Client: How does a binder grip a protein surface where greasy side chains lie right beside charged ones? Covering the first is favorable, but burying the second takes away their water. The target is a HicA family toxin from a type II toxin-antitoxin system in Actinomycetota, and the binder is a nanobody.

The target sequence, possibly just one domain, is: MRKDVREFIRRLDAAGLSVEATPGHYRVLRDGKPLRRPNGMPFMLPFSPDTVRWRRAAIVDLRKLGVDI

The starting nanobody is: QVQLVESGGGLVQAGGSLRLSCAASESISRFHRMGWFRQAPGPEREFVATINIAFGFTYYRNSVKGRFTISRDNAKNTVYLQMNNMKPEDTAVYYCAASSSPGISDPSKWAYWGQGTQVTVSS

Co-folded model of the target and the binder:
């Protein structure tokens, strides 16, 4: 697992969120249930993102969902 | 049904080291977290350390950071607490705990508890 993805998952864990592995991605959970982004799409994190923009986009959406991150 | 059994407690002199073990009756991979709490004379059980079983992330009470290390051995279904540079204020009954829930340091959210092991640090 890439260090930046692992560190982001650590930040999710510290914020009370969790992840479960799916093929090619981690699904983000809140209270044990799949979290959705503000646009309604499943909140997924790639195992091997092509760019660094994935983290900024994820942080923006988490803050819109009330997560202190 | 799940049982957690602590061992390794005892008497140690200040500055000494002790390692606690917590053996689970089932695979620890079933839990989201395992951790250690302690209770000194007084009303409140306080958080010491926790480990996320899947990813190995660790979290510590500020007063033990740099002195205590939590770790896991999935093959042995066991979690450890290595306690170094121990101080009289570390004297307490230490409890192992496990949770299937993501979450926080609230003791009420931890579903499984051991019976405790006494740790005494003499000056």
């Amino acid at each position: 697992m890439r260090k930046d993805v692992r560190e982001f998952i650590r930040r999710l864990d510290a914020a009370g969120l969790s992840v479960e592995a799916t093929p090619g991605h981690y699904r983000v959970l809140r209270d044990g249930k799949p979290l959705r982004r503000p646009n309604g799409m499943p909140f997924m994190l790639p195992f091997s993102p092509d760019t660094v923009r994935w983290r900024r986009a994820a942080i923006v959406d988490l803050r819109k969902l009330g997560v202190d991150i | 049904q799940v049982q957690l059994v602590e061992s390794g407690g005892g008497l140690v002199q200040a500055g000494g080291s002790l390692r606690l073990s917590c053996a689970a009756s089932e695979s620890i991979s079933r839990f989201h977290r395992m951790g250690w709490f302690r209770q000194a004379p007084g009303p409140e059980r306080e958080f010491v350390a926790t480990i996320n079983i899947a990813f190995g992330f660790t979290y510590y009470r500020n007063s033990v950071k740099g002195r205590f290390t939590i770790s896991r051995d999935n093959a042995k279904n066991t979690v450890y607490l290595q306690m170094n540079n121990m101080k009289p204020e570390d004297t307490a009954v230490y409890y192992c705990a496990a949770s299937s829930s993501p979450g926080i340091s609230d003791p009420s959210k931890w579903a499984y508890w051991g019976q405790g092991t006494q740790v005494t640090v003499s000056s």

Consultant: In general, it needs nonpolar surface against the greasy parts and polar partners for any charge it covers. Here the site centers on a target helix bearing Arg6, Ile9, Arg10, Asp13 and Ala14, with strands and loops alongside. All structures and binding changes are computed, with a prediction model scoring the interface, and none is measured in the lab. Numbering runs sequentially along each chain, without an antibody scheme. Each mutant is compared with the parent sequence, meaning the best design so far.

Client: Take the binder's phenylalanine 57 to methionine, in CDR2. Its ring rests against the target's Arg6, Ile9, Arg10 and Asp13.

Consultant: That mutant is far inferior by the score, and the model cannot place it reliably on the target. Methionine is hydrophobic too, but a flexible chain probably cannot replace a flat ring lying across Ile9 and the nonpolar stems of the arginines.

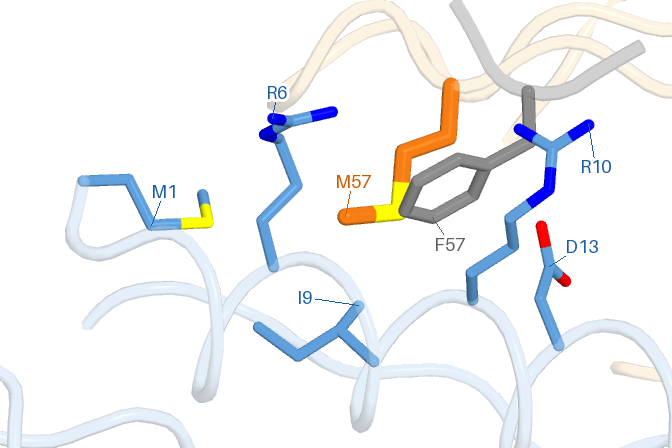
Phenylalanine 57 to methionine, with the old side chain gray, the new one orange, and the target's Met1, Arg6, Ile9, Arg10 and Asp13 blue. Throughout, dashed lines are the polar contacts of just the one model drawn; the text follows the consensus of the predictions, so the two can differ.

Client: What about asparagine 52 to arginine, also in CDR2? The asparagine sits against the target's Asp13 and hydrogen bonds to it.

Consultant: By the score it is greatly inferior, with no dependable binding arrangement. A positive charge beside an aspartate sounds attractive, but arginine is much longer than asparagine and may not fit where a short hydrogen bond donor does.

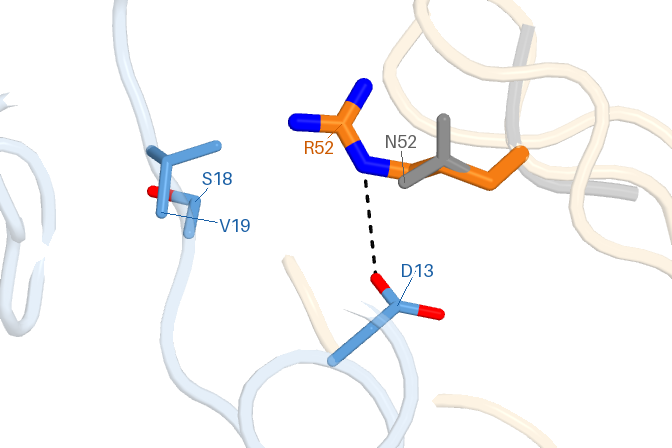
Asparagine 52 to arginine, shown with the target's Asp13, Ser18 and Val19.

Client: Suppose we combine phenylalanine 57 to isoleucine with tyrosine 59 to phenylalanine. Besides the helix contacts of Phe57, that involves CDR2's Tyr59, which hydrogen bonds to the target's Asp13 and Arg10 backbone and leans on Asp13 and Ala14.

Consultant: The pair is inferior by a wide margin, and its placement is uncertain. One substitution removes a ring and the other a hydrogen bonding hydroxyl. Either could be costly, and this mutant cannot separate them.

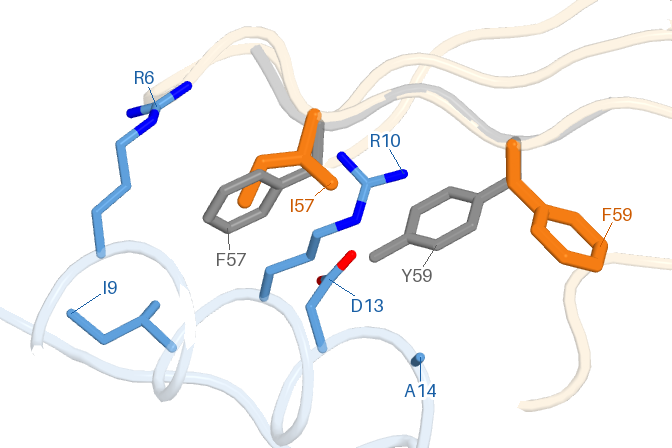
Phenylalanine 57 to isoleucine and tyrosine 59 to phenylalanine, overlaid on the parent's pose with the target's Arg6, Ile9, Arg10, Asp13 and Ala14.

Client: And asparagine 52 to glycine together with proline 102 to lysine? Asn52 has its bond to Asp13, while Pro102, in CDR3, only grazes the target's Gly16 and Gly32.

Consultant: The score puts this mutant far below the parent sequence, and no convincing complex emerges. Glycine has no side chain to offer Asp13, while lysine replaces a rigid residue with a flexible, charged one. This result alone does not apportion the loss.

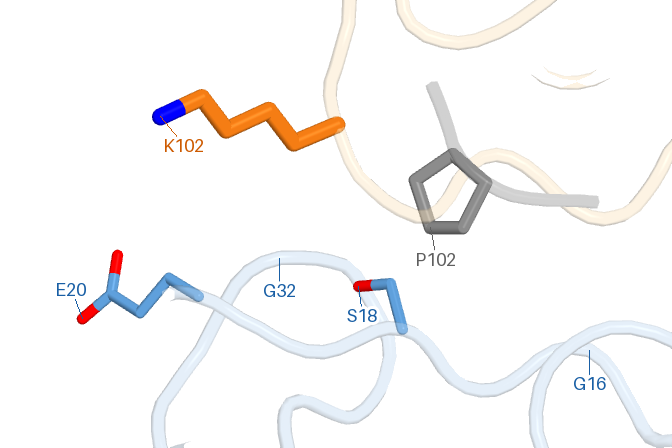
Proline 102 to lysine, overlaid on the parent's pose with the target's Gly16, Ser18, Glu20 and Gly32.

Client: How does phenylalanine 57 to glutamine fare, given that the ring touches charged Arg6, Arg10 and Asp13 as well as Ile9?

Consultant: It is much inferior by the score, and the model finds no position it trusts. An amide could in principle bond to those charged groups, but the loss suggests that this spot depends more on broad nonpolar contact.

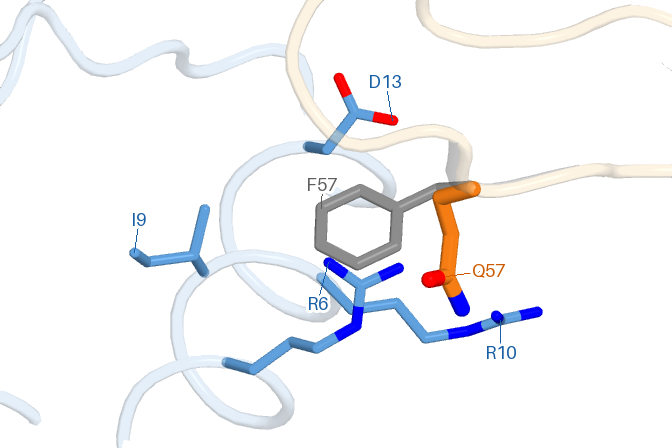
Phenylalanine 57 to glutamine, overlaid on the parent's pose with the target's Arg6, Ile9, Arg10 and Asp13.

Client: Then consider phenylalanine 57 to tyrosine, which adds a hydroxyl to that same ring on the helix.

Consultant: This too is far inferior, again without a reliable placement. Being aromatic is evidently not enough. The hydroxyl may crowd the helix or be buried without a partner, although an uncertain structure cannot show which.

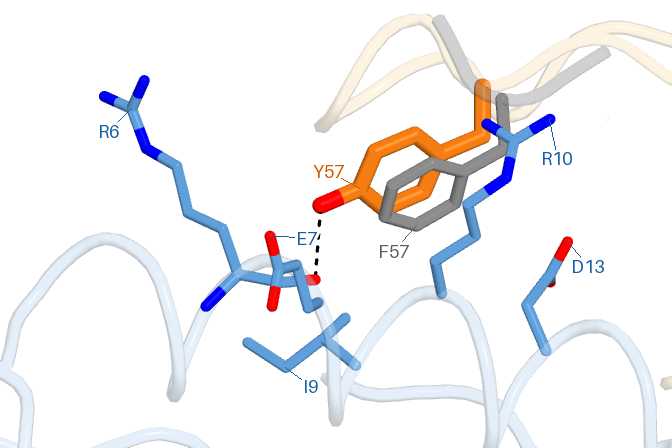
Phenylalanine 57 to tyrosine, shown with the target's Arg6, Glu7, Ile9, Arg10 and Asp13.

Client: What does asparagine 52 to glycine do alone, at the position that bonds to Asp13?

Consultant: It is plainly inferior by the score, and its docking is unsettled. Losing the amide seems to be a cost in itself. The drop is smaller than when proline 102 to lysine accompanies it, which suggests that the lysine adds harm in that pairing.

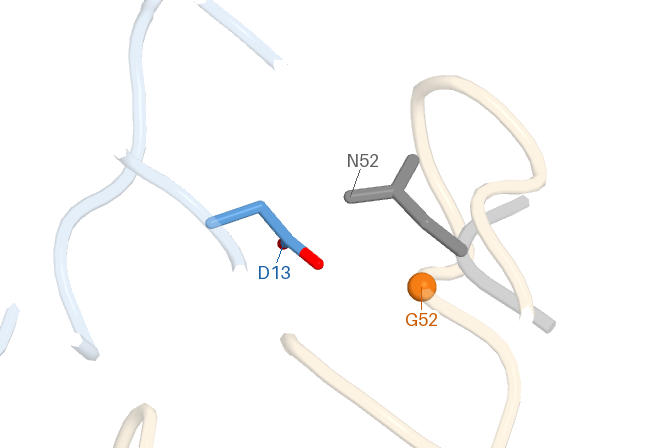
Asparagine 52 to glycine, shown with the target's Asp13.

Client: Next is glycine 56 to alanine. This CDR2 glycine lies between the binder's Phe55 and Phe57 and has no consistent contact with the target.

Consultant: The two are about level by the score, so the parent sequence stays. The alanine just brushes the target's Arg6. There seems to be room for a methyl group, but little for it to gain.

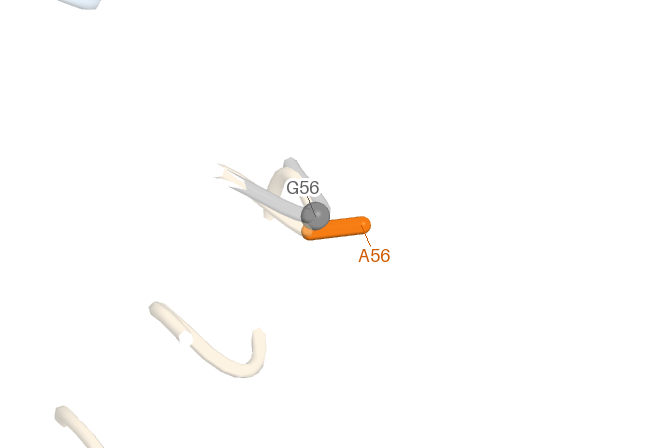
Glycine 56 to alanine, with no target residue close enough to be drawn.

Client: And its neighbor, phenylalanine 55 to glutamate? The ring nestles against the target's Met1, Ile9, Val19 and Tyr26, and the residue also makes a backbone hydrogen bond with Arg6.

Consultant: Here the score falls steeply, leaving a far inferior mutant that cannot be positioned with confidence. Those ring partners form a hydrophobic patch. Glutamate would cover it poorly and pay to shed its water, which nearby Arg6 apparently cannot offset.

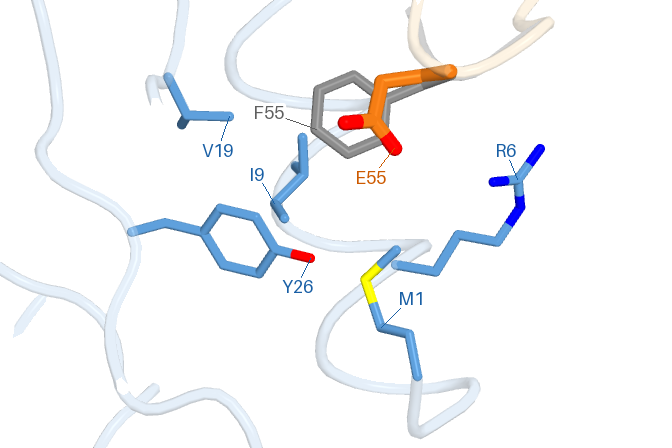
Phenylalanine 55 to glutamate, overlaid on the parent's pose with the target's Met1, Arg6, Ile9, Val19 and Tyr26.

Client: What happens with histidine 32 to asparagine plus alanine 54 to glutamine? His32, in CDR1, hydrogen bonds to the target's Asp13, and Ala54, in CDR2, makes no lasting contact.

Consultant: This mutant is superior by the score and becomes the parent sequence, with both substitutions carried forward. Asn32 only skims the target's Asp13 and Ser18, and Gln54 lightly touches Val19. Trading a hydrogen bond for such faint contacts does not explain the gain, and neither substitution can be credited individually.

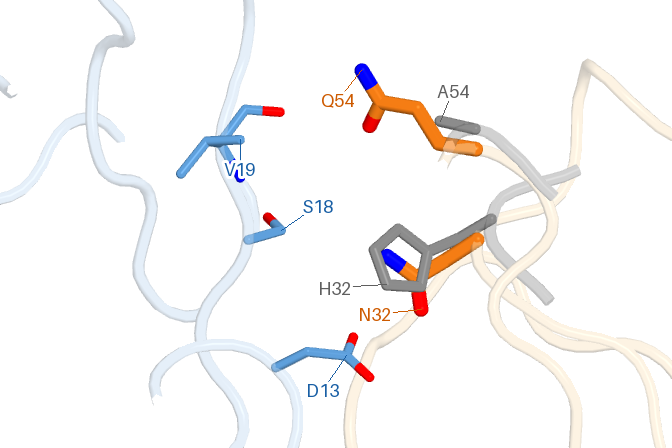
Histidine 32 to asparagine and alanine 54 to glutamine, shown with the target's Asp13, Ser18 and Val19.

Client: On that background, how about tryptophan 110 to tyrosine? This CDR3 residue has no regular contact with the target.

Consultant: The score favors it as clearly superior, so Tyr110 joins the parent sequence. The tyrosine makes no stable contact either, so the interface offers no explanation. A smaller ring might let CDR3 settle differently, but that is conjecture.

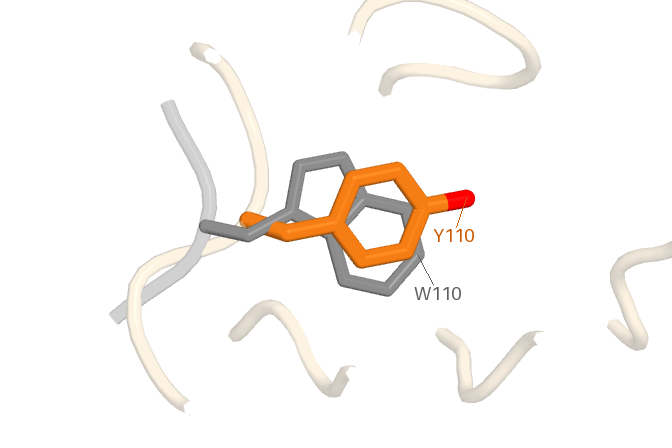
Tryptophan 110 to tyrosine, with no target residue near enough to appear.

Client: Now take tyrosine 59 to leucine. In the current parent sequence, the tyrosine lies against the target's Asp13 and hydrogen bonds to it.

Consultant: Leucine is inferior by the score, and it keeps no steady hold on the target. It is shorter and has no hydroxyl, so it probably neither reaches Asp13 nor has anything to offer the carboxylate.

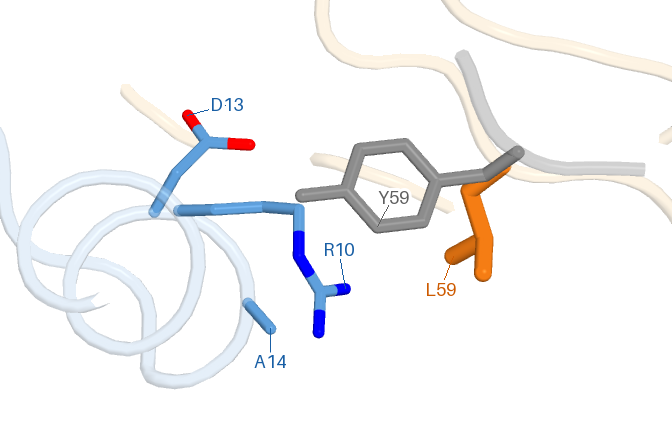
Tyrosine 59 to leucine, shown with the target's Arg10, Asp13 and Ala14.

Client: How does asparagine 52 to arginine behave in this updated parent sequence, where Asn52 still touches and bonds to Asp13?

Consultant: Once more it is far inferior by the score. This time there is a modelled arrangement to inspect: Arg52 presses against Asp13 and forms a salt bridge with it, but the binder's Pro102 loses its contact with the target's Leu17. The longer side chain may make its ion pair at the expense of the surrounding fit.

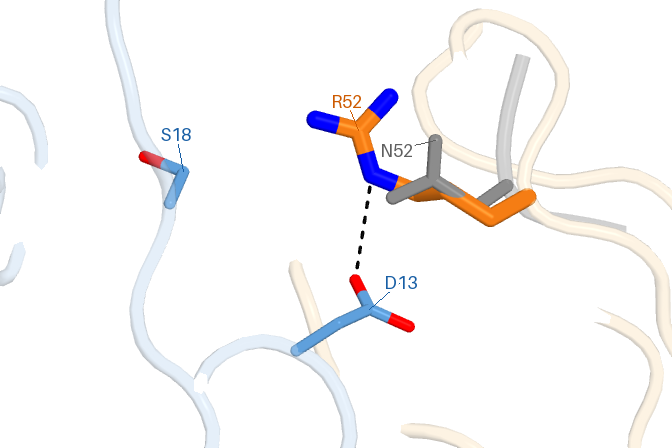
Asparagine 52 to arginine in the updated parent sequence, shown with the target's Asp13 and Ser18.

Client: What of arginine 33 to lysine, in CDR1? That arginine forms a salt bridge with the target's Asp13.

Consultant: The mutant comes out superior by the score, and Lys33 is carried forward. It keeps the salt bridge, so no new contact accounts for the gain. Its compact charged tip may fit more easily than arginine's broad one among the other binder groups around Asp13.

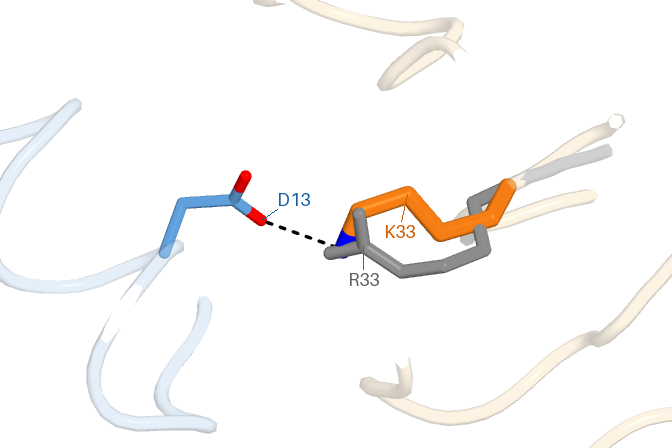
Arginine 33 to lysine, shown with the target's Asp13.

Client: And serine 100 to threonine, at a CDR3 position with no persistent target contact?

Consultant: The score is essentially unchanged, and the substitution is not kept. Threonine does not engage the target either, so its extra methyl group presumably has little to act on.

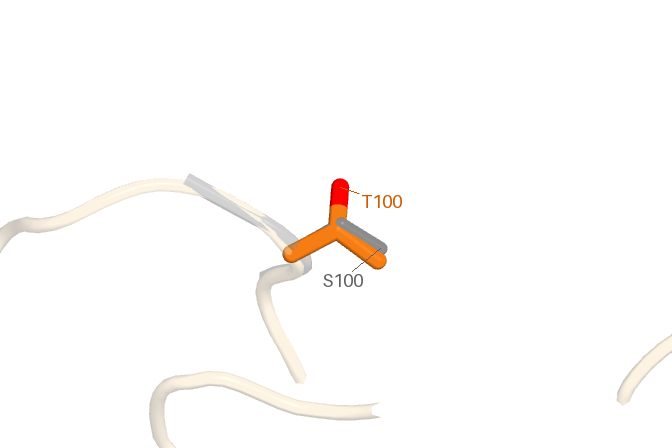
Serine 100 to threonine, with no target residue within drawing range.

Client: Consider asparagine 52 to aspartate, which keeps nearly the same shape at the position bonded to Asp13.

Consultant: It is drastically inferior by the score, with no trustworthy complex. Aspartate replaces a hydrogen bond donor with a negative charge facing another negative charge. Together with glycine and arginine, this suggests that the position needs both modest size and a donor group.

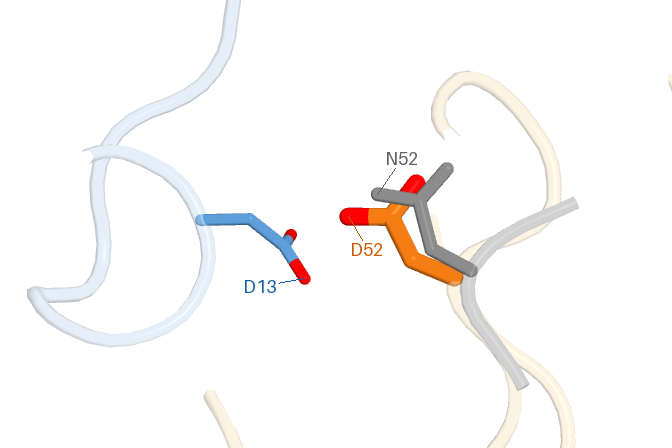
Asparagine 52 to aspartate, overlaid on the parent's pose with the target's Asp13.

Client: What about serine 100 to threonine together with serine 101 to threonine? Neither CDR3 serine touches the target consistently.

Consultant: The score barely distinguishes this mutant from the parent sequence, which stays as it is. Neither threonine gains a steady contact, consistent with these side chains contributing little to the interface.

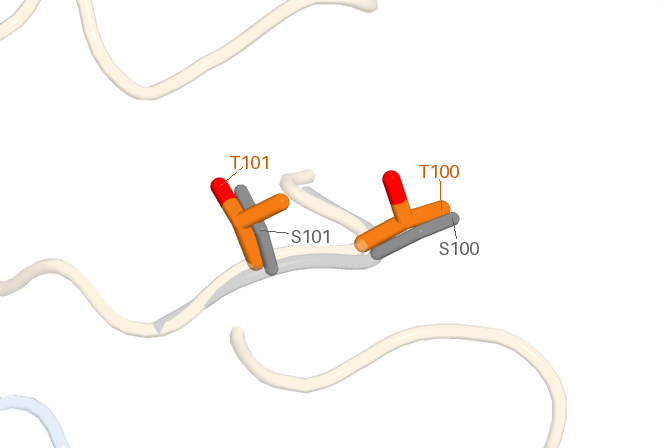
Serine 100 to threonine and serine 101 to threonine, with no target residue close enough to show.

Client: Which design is best overall?

Consultant: It is the one carrying histidine 32 to asparagine, arginine 33 to lysine, alanine 54 to glutamine and tryptophan 110 to tyrosine. By the score it is far superior to the start, although its predicted interface is only moderately confident and real binding is unknown.

Its sequence is: QVQLVESGGGLVQAGGSLRLSCAASESISRFNKMGWFRQAPGPEREFVATINIQFGFTYYRNSVKGRFTISRDNAKNTVYLQMNNMKPEDTAVYYCAASSSPGISDPSKYAYWGQGTQVTVSS

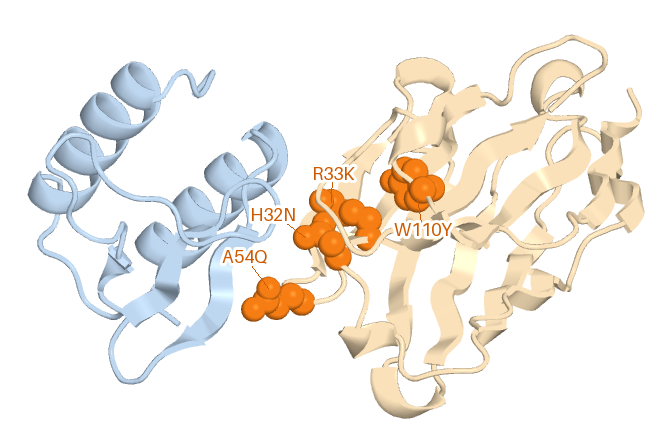
The whole final complex, with the target pale blue, the binder pale orange, and side chains that differ from the start as orange spheres.

Client: So what does this target want from a binder?

Consultant: The predictions favor nonpolar rings beside a polar cluster. The binder's Phe55 covers the target's Met1, Ile9, Val19 and Tyr26, and Phe57 lies along the helix from Arg6 to Asp13. The target's Asp13 is the polar focus, taking a salt bridge from the binder's Lys33 and hydrogen bonds from Asn52 and Tyr59. From CDR3, Pro102 adds nonpolar contact with the target's Gly16 and Leu17, and Ile104 with Ala14.

The predictions argue against an acid at binder position 55, and against exchanging Phe57 even for methionine or tyrosine. Position 52 does best as a short neutral donor, so avoid removing its side chain, making it acidic or lengthening it to arginine. They prefer tyrosine to leucine at 59, and lysine to arginine at 33. Small changes at 56, 100 and 101 make little difference, and the room for predicted gains appears to lie around the core, with the two phenylalanines, Asn52 and Tyr59 left in place.